Mutating a minibinder against a fungal peroxiredoxin

A phenylalanine in a loop stood out at one end of the binding site on the target, a thioredoxin-dependent peroxiredoxin from Glomeromycetes. The binder was a helical protein of 67 residues. All structures and binding outcomes below were computed, and none was measured.

Target sequence: MSTPKIKVGDCIPDNIYFGVFNEGDEQPHKITSGEVFKGKKVVLFGIPGAYTSICSSKHLPQFVDKSEELKAKGVDKIACTAVNDPYVLREWAASHNTGNKILMLGDGEAAFHGRLGLLQKLPFAGERGLRFSMYVDDGIVKVLNIEEPGPTSYKISGPEHMLKDLSNLGL

Starting binder: GLSVEEEIEYYRDMKRGYMRAYRRAYDRAPGVVNAPARFVGTMSDAEFYRYQEEQNERIAEEIRRAA

Predicted structure:
């Protein structure tokens, strides 16, 4: 298990590609982390994988439910990332009726997670993301909540914890 | 922690979700999907359920072996 490299105060690299589906796309395209983060206030949460128990039953639904509260605090974008291809993420998001509330950022090659030190190995699944949440302002990490390794760890990376963290920042 | 049996069920659920997602992706747009969606999407129903059962057994075997 590698130690996370990213810390509060760090600038997220602007040249990491995610795979995404925009509305109406038949096939995915790439966007850069710069396009996601530069000039924007972003809440990003990371999951071990689409279609896994805690992600499907708690993490994603909770962020959907709190999306308006987060935006009322000045958050421009709420995004989810995982080491999954964008095809899996699109179908998973559709099954949860996320609409335009959550942007799904596919890190299928693990470039974002690897660069930030957010990978874990899971026994059957191989390299996957740690569960986390972060608040990023114009590319600079202001809040970072990383769960202990494991497929089901979920204590500090939910939207209620994030709302409290944002309030502590004066938002 | 998960028990061995809980861990097996966790990964079985994950794999079933992926297989269904890939089938749906193929059904949406067969000519513009990735390799996993093409592989799963071209199966008959009988082939799909047999393959899923094979994956369920592999998951249990690998997790029990590592336990």
């Amino acid at each position: 298990m590698s130690t996370p490299k990213i810390k509060v105060g760090d600038c997220i690299p602007d040249n990491i590609y995610f795979g995404v589906f925009n509305e109406g796309d038949e096939q995915p395209h790439k966007i850069t982390s710069g396009e996601v983060f530069k000039g924007k206030k972003v809440v990003l949460f990371g999951i071990p994988g689409a279609y896994t128990s805690i992600c499907s039953s708690k993490h994603l639904p909770q962020f959907v439910d709190k999306s308006e509260e987060l935006k009322a605090k000045g958050v421009d974008k709420i995004a989810c990332t995982a080491v999954n291809d964008p095809y899996v993420l699109r179908e998973w998001a559709a099954s949860h009726n996320t609409g335009n509330k959550i942007l799904m950022l596919g890190d299928g090659e693990a470039a974002f997670h690897g660069r930030l030190g957010l990978l874990q190995k899971l026994p059957f699944a191989g390299e996957r993301g740690l569960r986390f949440s972060m608040y990023v302002d114009d590319g600079i990490v202001k809040v970072l909540n990383i769960e202990e390794p494991g497929p089901t760890s979920y204590k500090i990376s939910g939207p209620e914890h994030m709302l409290k963290d944002l309030s502590n920042l004066g938002l | 922690g998960l028990s061995v049996e809980e861990e097996i069920e966790y990964y079985r659920d994950m794999k079933r979700g992926y297989m269904r997602a890939y089938r749906r992706a193929y059904d949406r747009a067969p000519g513009v999907v990735n390799a996993p969606a093409r592989f799963v999407g071209t199966m008959s129903d009988a082939e799909f359920y047999r393959y899923q059962e094979e994956q369920n057994e592999r998951i249990a075997e690998e997790i029990r072996r590592a336990a």

That phenylalanine, F124, lay against the binder's first and third helices. The first helix also ran past the target's T52, Y51 and E91, and the loop after it reached target Y87. Each mutant was made from the best design so far and compared with it.

1. Y18S, in the first helix, was predicted to bind more tightly and was kept. The tyrosine had rested on the target's Y51 and V88 and hydrogen-bonded to its N84 and R128. Serine only grazed Y51, while binder M14 gained contact with target F124. The bulky ring may have cost more in fit than its bonds repaid.

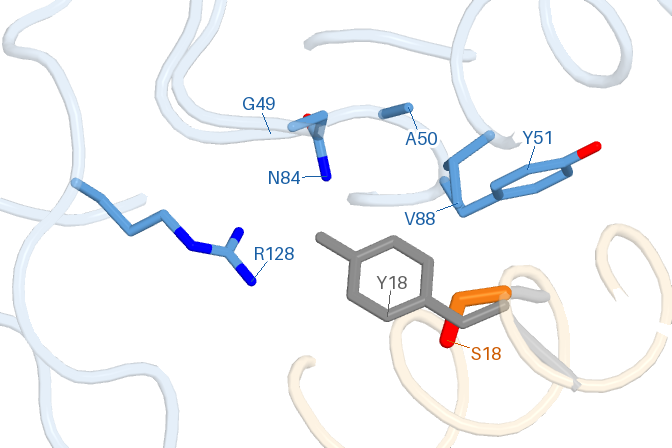
Y18S near target Y51, N84, V88 and R128, with the old side chain gray, the new one orange and target residues blue. Here and below, any dashes link polar atoms that lie close in one sampled model; only those that persist from model to model count as bonds in the text.

2. E61R, in the third helix, gave weaker predicted binding and was dropped. Neither side chain touched the target steadily. Binder Y10 gained a hydrogen bond to target T52, while binder R24 and R28 lost packing against target E91. The contacts did not explain how this distant charge reversal acted.

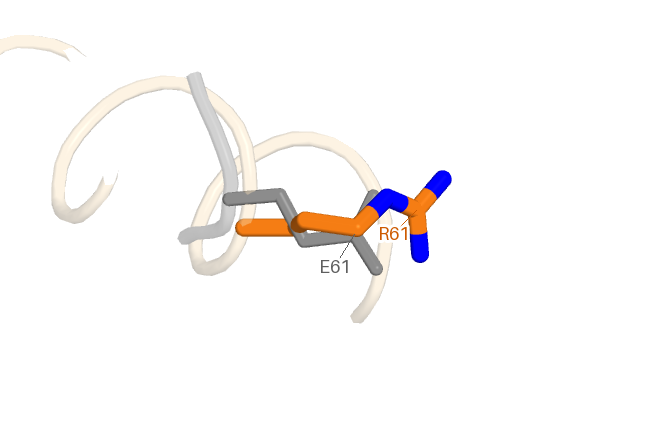
E61R, with no target residue close enough to draw.

3. With E9A, in the first helix, the binder was predicted to bind more tightly, and the alanine was carried forward. Neither residue made a lasting target contact. Alanine favors helices and here removed a negative charge, but either explanation was conjecture.

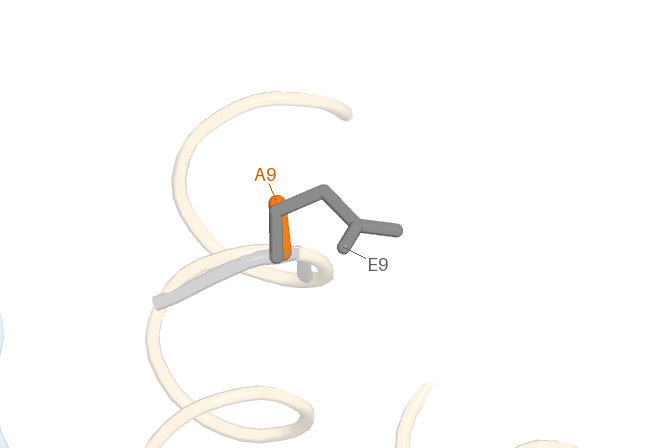
E9A, with no target residue in range.

4. D13Q+S18E was predicted to bind more tightly and became the best design so far. In the first helix, aspartate 13 had only brushed target Y51, whereas the longer, neutral glutamine lay against target S53. Glutamate 18 replaced serine's faint contacts with a salt bridge to target R128, and binder R24 gained a hydrogen bond to Y51. An acid facing an arginine made chemical sense, but neither mutation was tested alone.

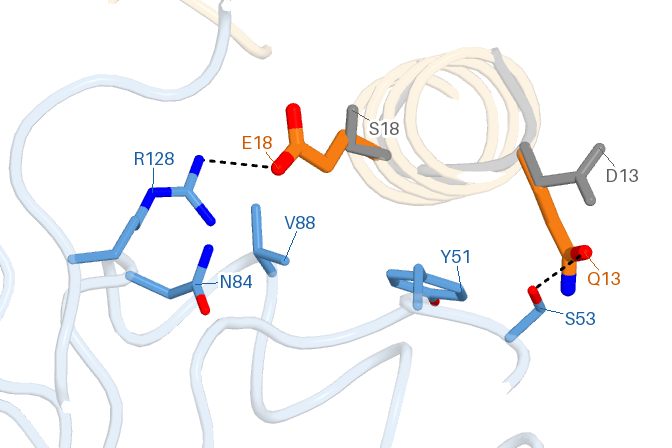
D13Q+S18E among target Y51, S53, N84, V88 and R128.

5. K15W, in the first helix, was predicted to bind more weakly and was discarded. Lysine had lain against target F124, which tryptophan hardly reached. Despite new contacts nearby, binder M14 lost F124, Y11 lost target P123, and R24 lost its salt bridge to target E91. A slender, flexible chain seemed to suit this spot better than a rigid ring.

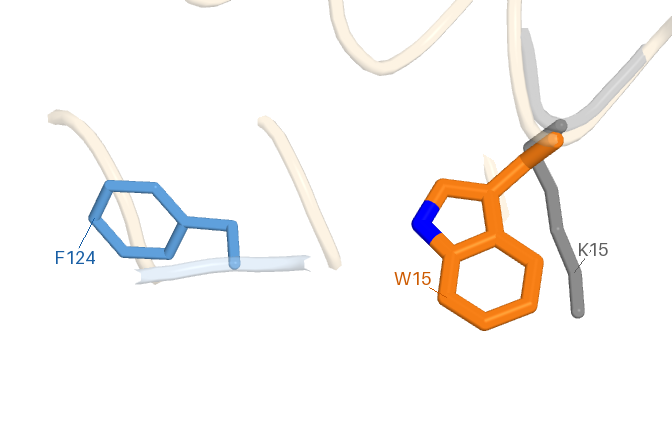
K15W beside target F124.

6. V33E, in the loop, left predicted binding about the same and was not kept. Valine had rested on target Y87, while glutamate only skimmed target Q27. Binder V32 lost its contact with target E26 and its backbone hydrogen bond to Y87, but now packed against that ring, perhaps compensating.

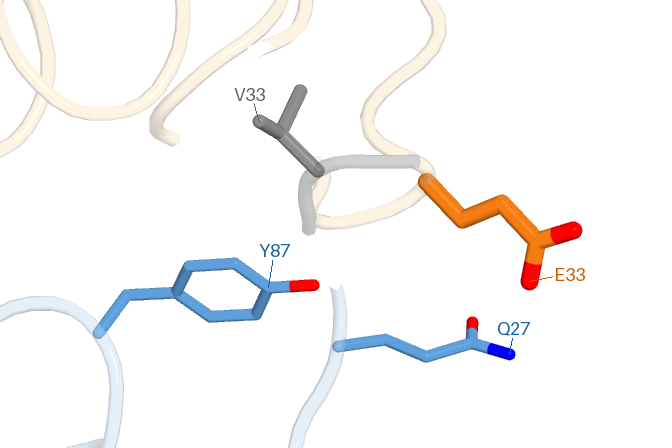
V33E near target Q27 and Y87.

7. A25S, in the first helix, made little difference to predicted binding and was set aside. Alanine had sat against target Y87. Serine only lightly touched the target's Y87, R90 and E91, and binder V33 lost Y87 too. A small polar side chain was evidently tolerated.

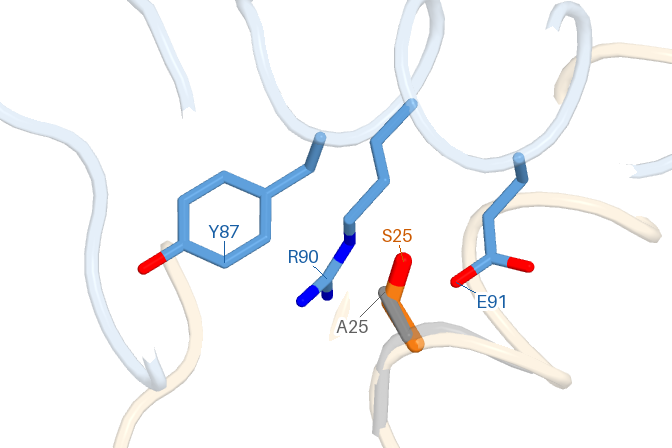
A25S facing target Y87, R90 and E91.

8. The loop mutant A29N was predicted to bind about as tightly as before and was not adopted. Alanine had no stable contact, and asparagine just reached target E26. Binder V32 shifted from E26 to target Q27, V33 left target Y87, and R58 met target F124, with no apparent net benefit.

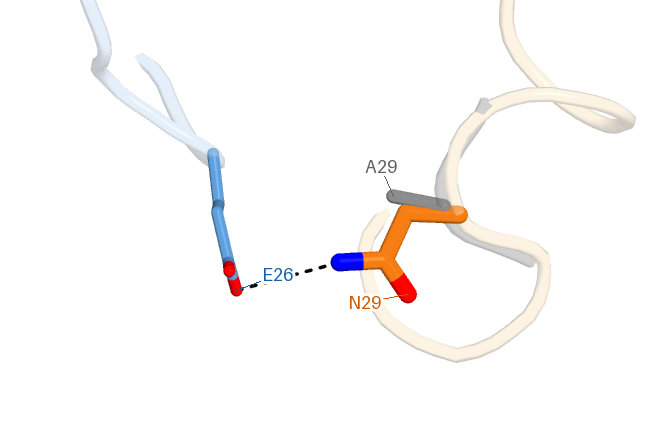
A29N beside target E26.

9. A25S+I59V was predicted to bind more weakly and was dropped. Serine 25 stayed against target Y87, but shortening isoleucine 59, in the third helix, broke its contact with target F124. Binder I63 moved onto F124, while M14 lost it and Y11 lost target P123. Since A25S alone had been neutral, the shorter valine was the likelier cause.

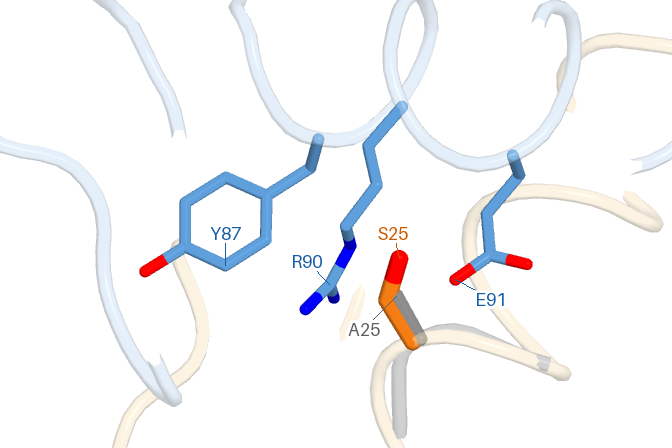
The A25S mutation of this pair, with target Y87, R90 and E91.

10. G31D, in the loop, did not appreciably change predicted binding and was not retained. Neither residue held a target contact, although binder V32 picked up target Q27. The position apparently had room for a charged side chain.

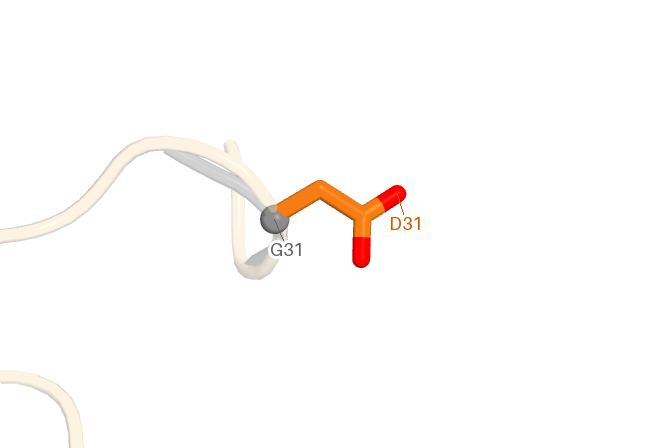
G31D, with no target residue near enough to show.

11. Y10V+G17S, both in the first helix, was predicted to bind far more weakly and was discarded. Tyrosine 10 had lain against the target's T52, P151 and T152 and hydrogen-bonded to the P151 backbone. Glycine 17 had just touched target Y51. The mutant could not be placed reliably, so its contacts were unknown. Loss of the ring and its hydroxyl, crowding at Y51, or both could have been responsible.

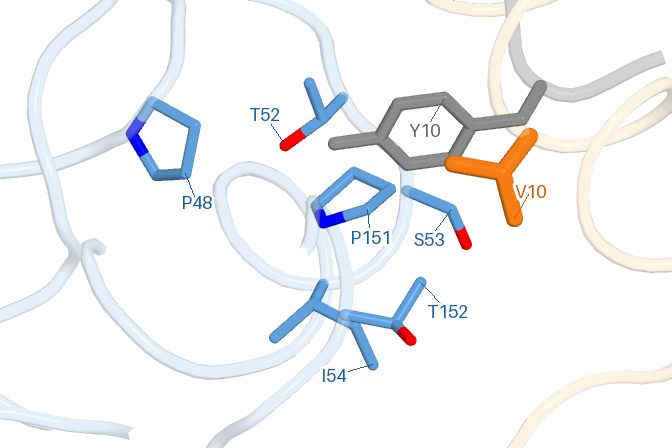
The Y10V mutation of this pair, near target T52, S53, P151 and T152.

12. For Y49E, in the third helix, predicted binding was essentially unchanged, and the tyrosine stayed. Neither side chain engaged the target, which probably explained why so large a chemical change mattered so little.

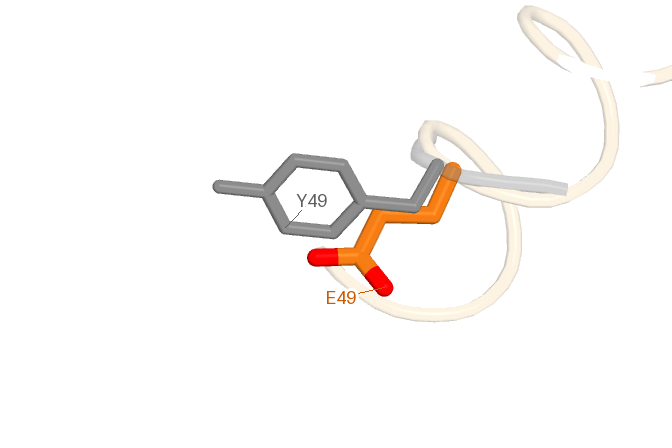
Y49E, with no target residue within drawing distance.

13. N34Y, in the loop, was predicted to bind more weakly and was not kept. Like asparagine, tyrosine hydrogen-bonded to target D85 and touched target Y87, and it added packing on D85. However, binder V32 lost its backbone hydrogen bond to Y87, and V33 lost that ring. V33E had tolerated similar losses, so they were an incomplete explanation; the larger residue may also have strained the loop.

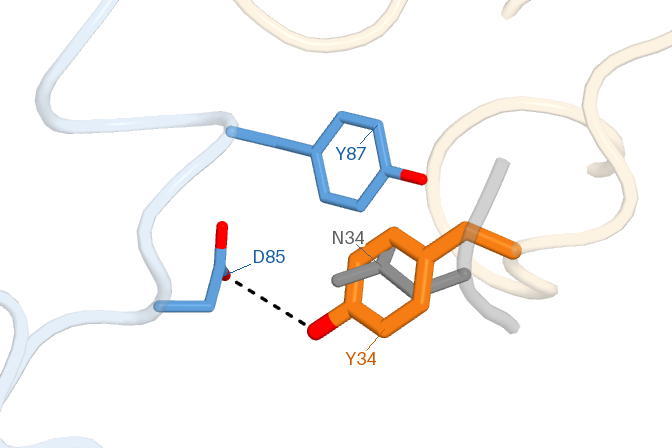
N34Y against target D85 and Y87.

14. I63V, in the third helix, was predicted to bind about equally well and was set aside. Valine kept only a trace of isoleucine's contact with target P123. Binder A66 reached P123, R58 reached target F124 and Y11 reached target L122, possibly making up the difference.

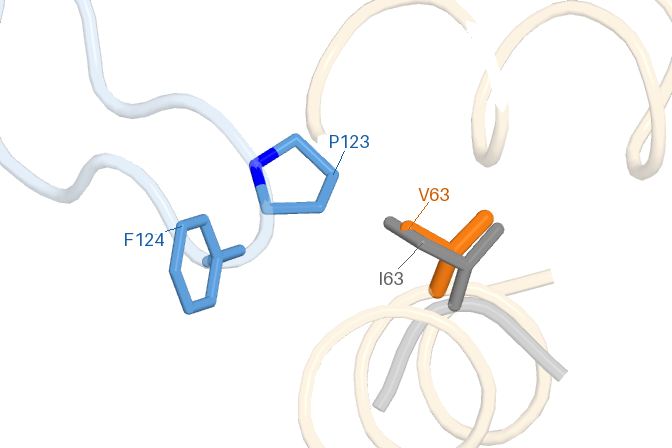
I63V near target P123 and F124.

15. Y11M, in the first helix, gave far weaker predicted binding and was dropped. Tyrosine had spanned the target's P123, F124 and A125, of which methionine kept only A125. Binder M14 also left F124 and A125 for target R128. The broad ring probably both covered this nonpolar patch and held its neighbor in place.

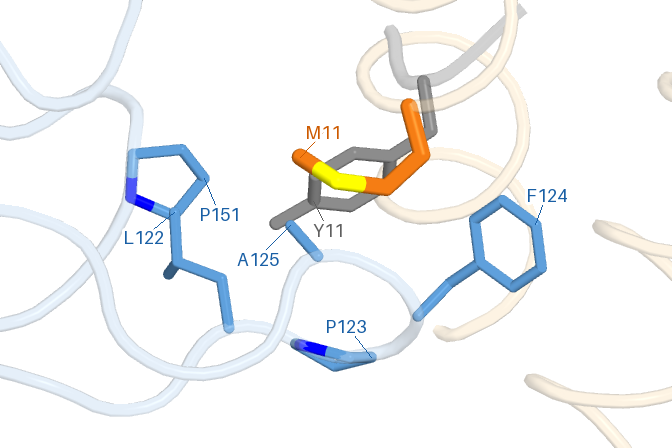
Y11M beside target L122, P123, F124, A125 and P151.

16. With R24V, in the first helix, the binder was predicted to bind more weakly, so arginine stayed. It had formed a salt bridge with target E91 and a hydrogen bond to target Y51. Valine still touched E91 but could form neither bond, suggesting that arginine's reach and charge mattered.

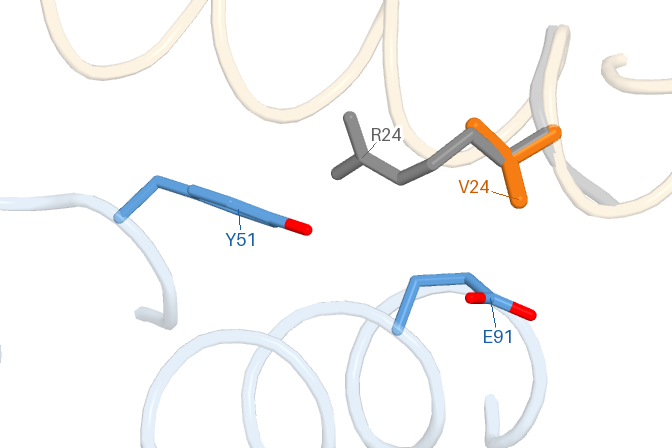
R24V facing target Y51 and E91.

17. K15L+G17D, in the first helix, was predicted to bind far more weakly and was discarded. Leucine largely gave up lysine's contact with target F124, while aspartate pressed on target Y51, which glycine had only grazed. Binder Q13 lost target S53, M14 lost target A125, and R24 lost packing on target E91. The helix may have been displaced, but the two mutations could not be judged separately.

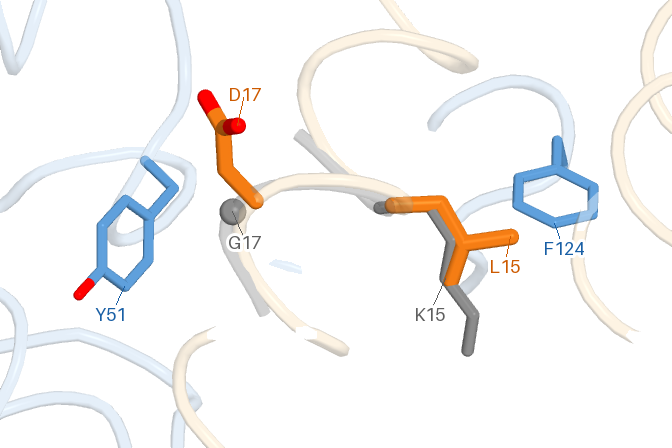
K15L+G17D with target F124 and Y51.

18. For I59P, predicted binding was far weaker, and the mutant was dropped. Isoleucine had rested on target F124, and no trustworthy complex emerged with proline. Like valine, proline offered less reach, and it probably also disrupted the third helix, since it lacks a backbone amide hydrogen.

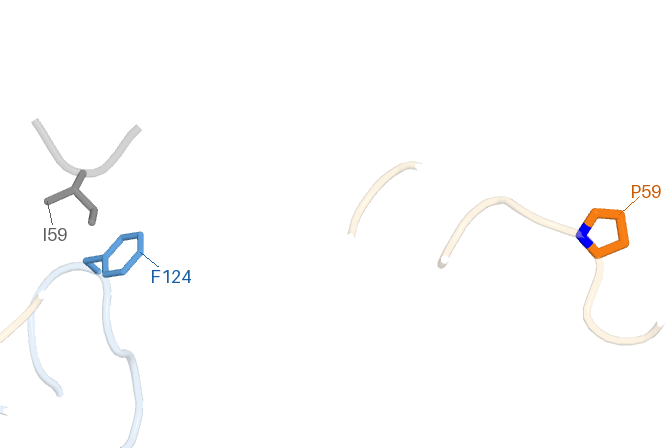
I59P laid onto the earlier design's pose, beside target F124.

19. G17A was predicted to bind far more weakly and was not kept. The added methyl group met target Y51, yet binder E18 lost its salt bridge to target R128, Q13 lost target S53, and M14 lost target A125. The helix apparently passed too close to Y51 to admit any side chain. Such crowding could also account for the mutants containing G17S and G17D, leaving the effects of Y10V and K15L unresolved.

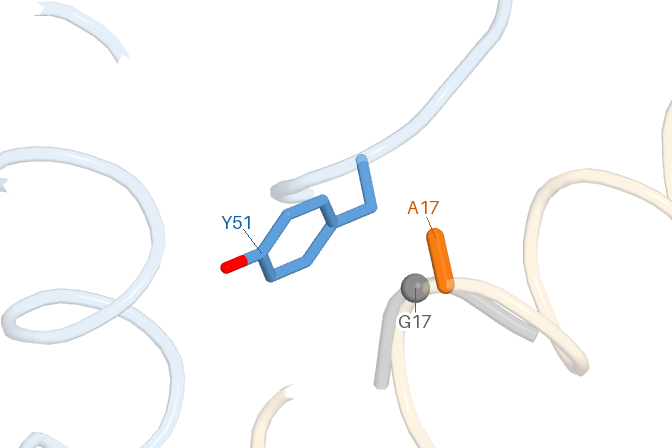
G17A against target Y51.

The best design overall was mutant 4, which differed from the start by E9A+D13Q+Y18E. It was predicted to bind far more tightly than the starting binder, with a confidently modelled interface.

Final binder: GLSVEEEIAYYRQMKRGEMRAYRRAYDRAPGVVNAPARFVGTMSDAEFYRYQEEQNERIAEEIRRAA

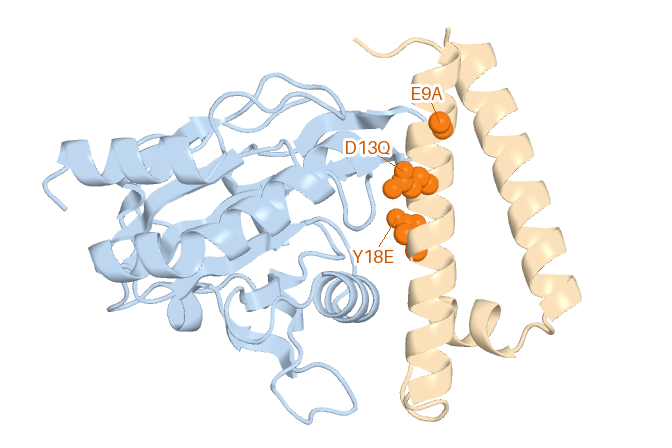
The final complex, with the target pale blue, the binder pale orange and the side chains that differ from the start as orange spheres.

For this target, the predictions favored nonpolar cover over its P123, F124 and A125: an aromatic ring at binder position 11, a slender lysine at 15 and a full-length isoleucine at 59, with M14 alongside. Opposite target Y51, they favored glycine at 17. Target E91 was best met by arginine at 24, and target R128 by glutamate at 18, tested together with glutamine at 13. Alanine at 9 helped for unclear reasons, and binder Y10 made extensive contact around target P151, though its contribution was never isolated.

The predictions disfavored any side chain tried at 17, large rings at 15, 18 or 34, methionine at 11, valine at 24, valine or proline at 59, and arginine at 61. Binder positions 25, 29, 31, 33, 49 and 63 tolerated the mutations tried without benefiting from them.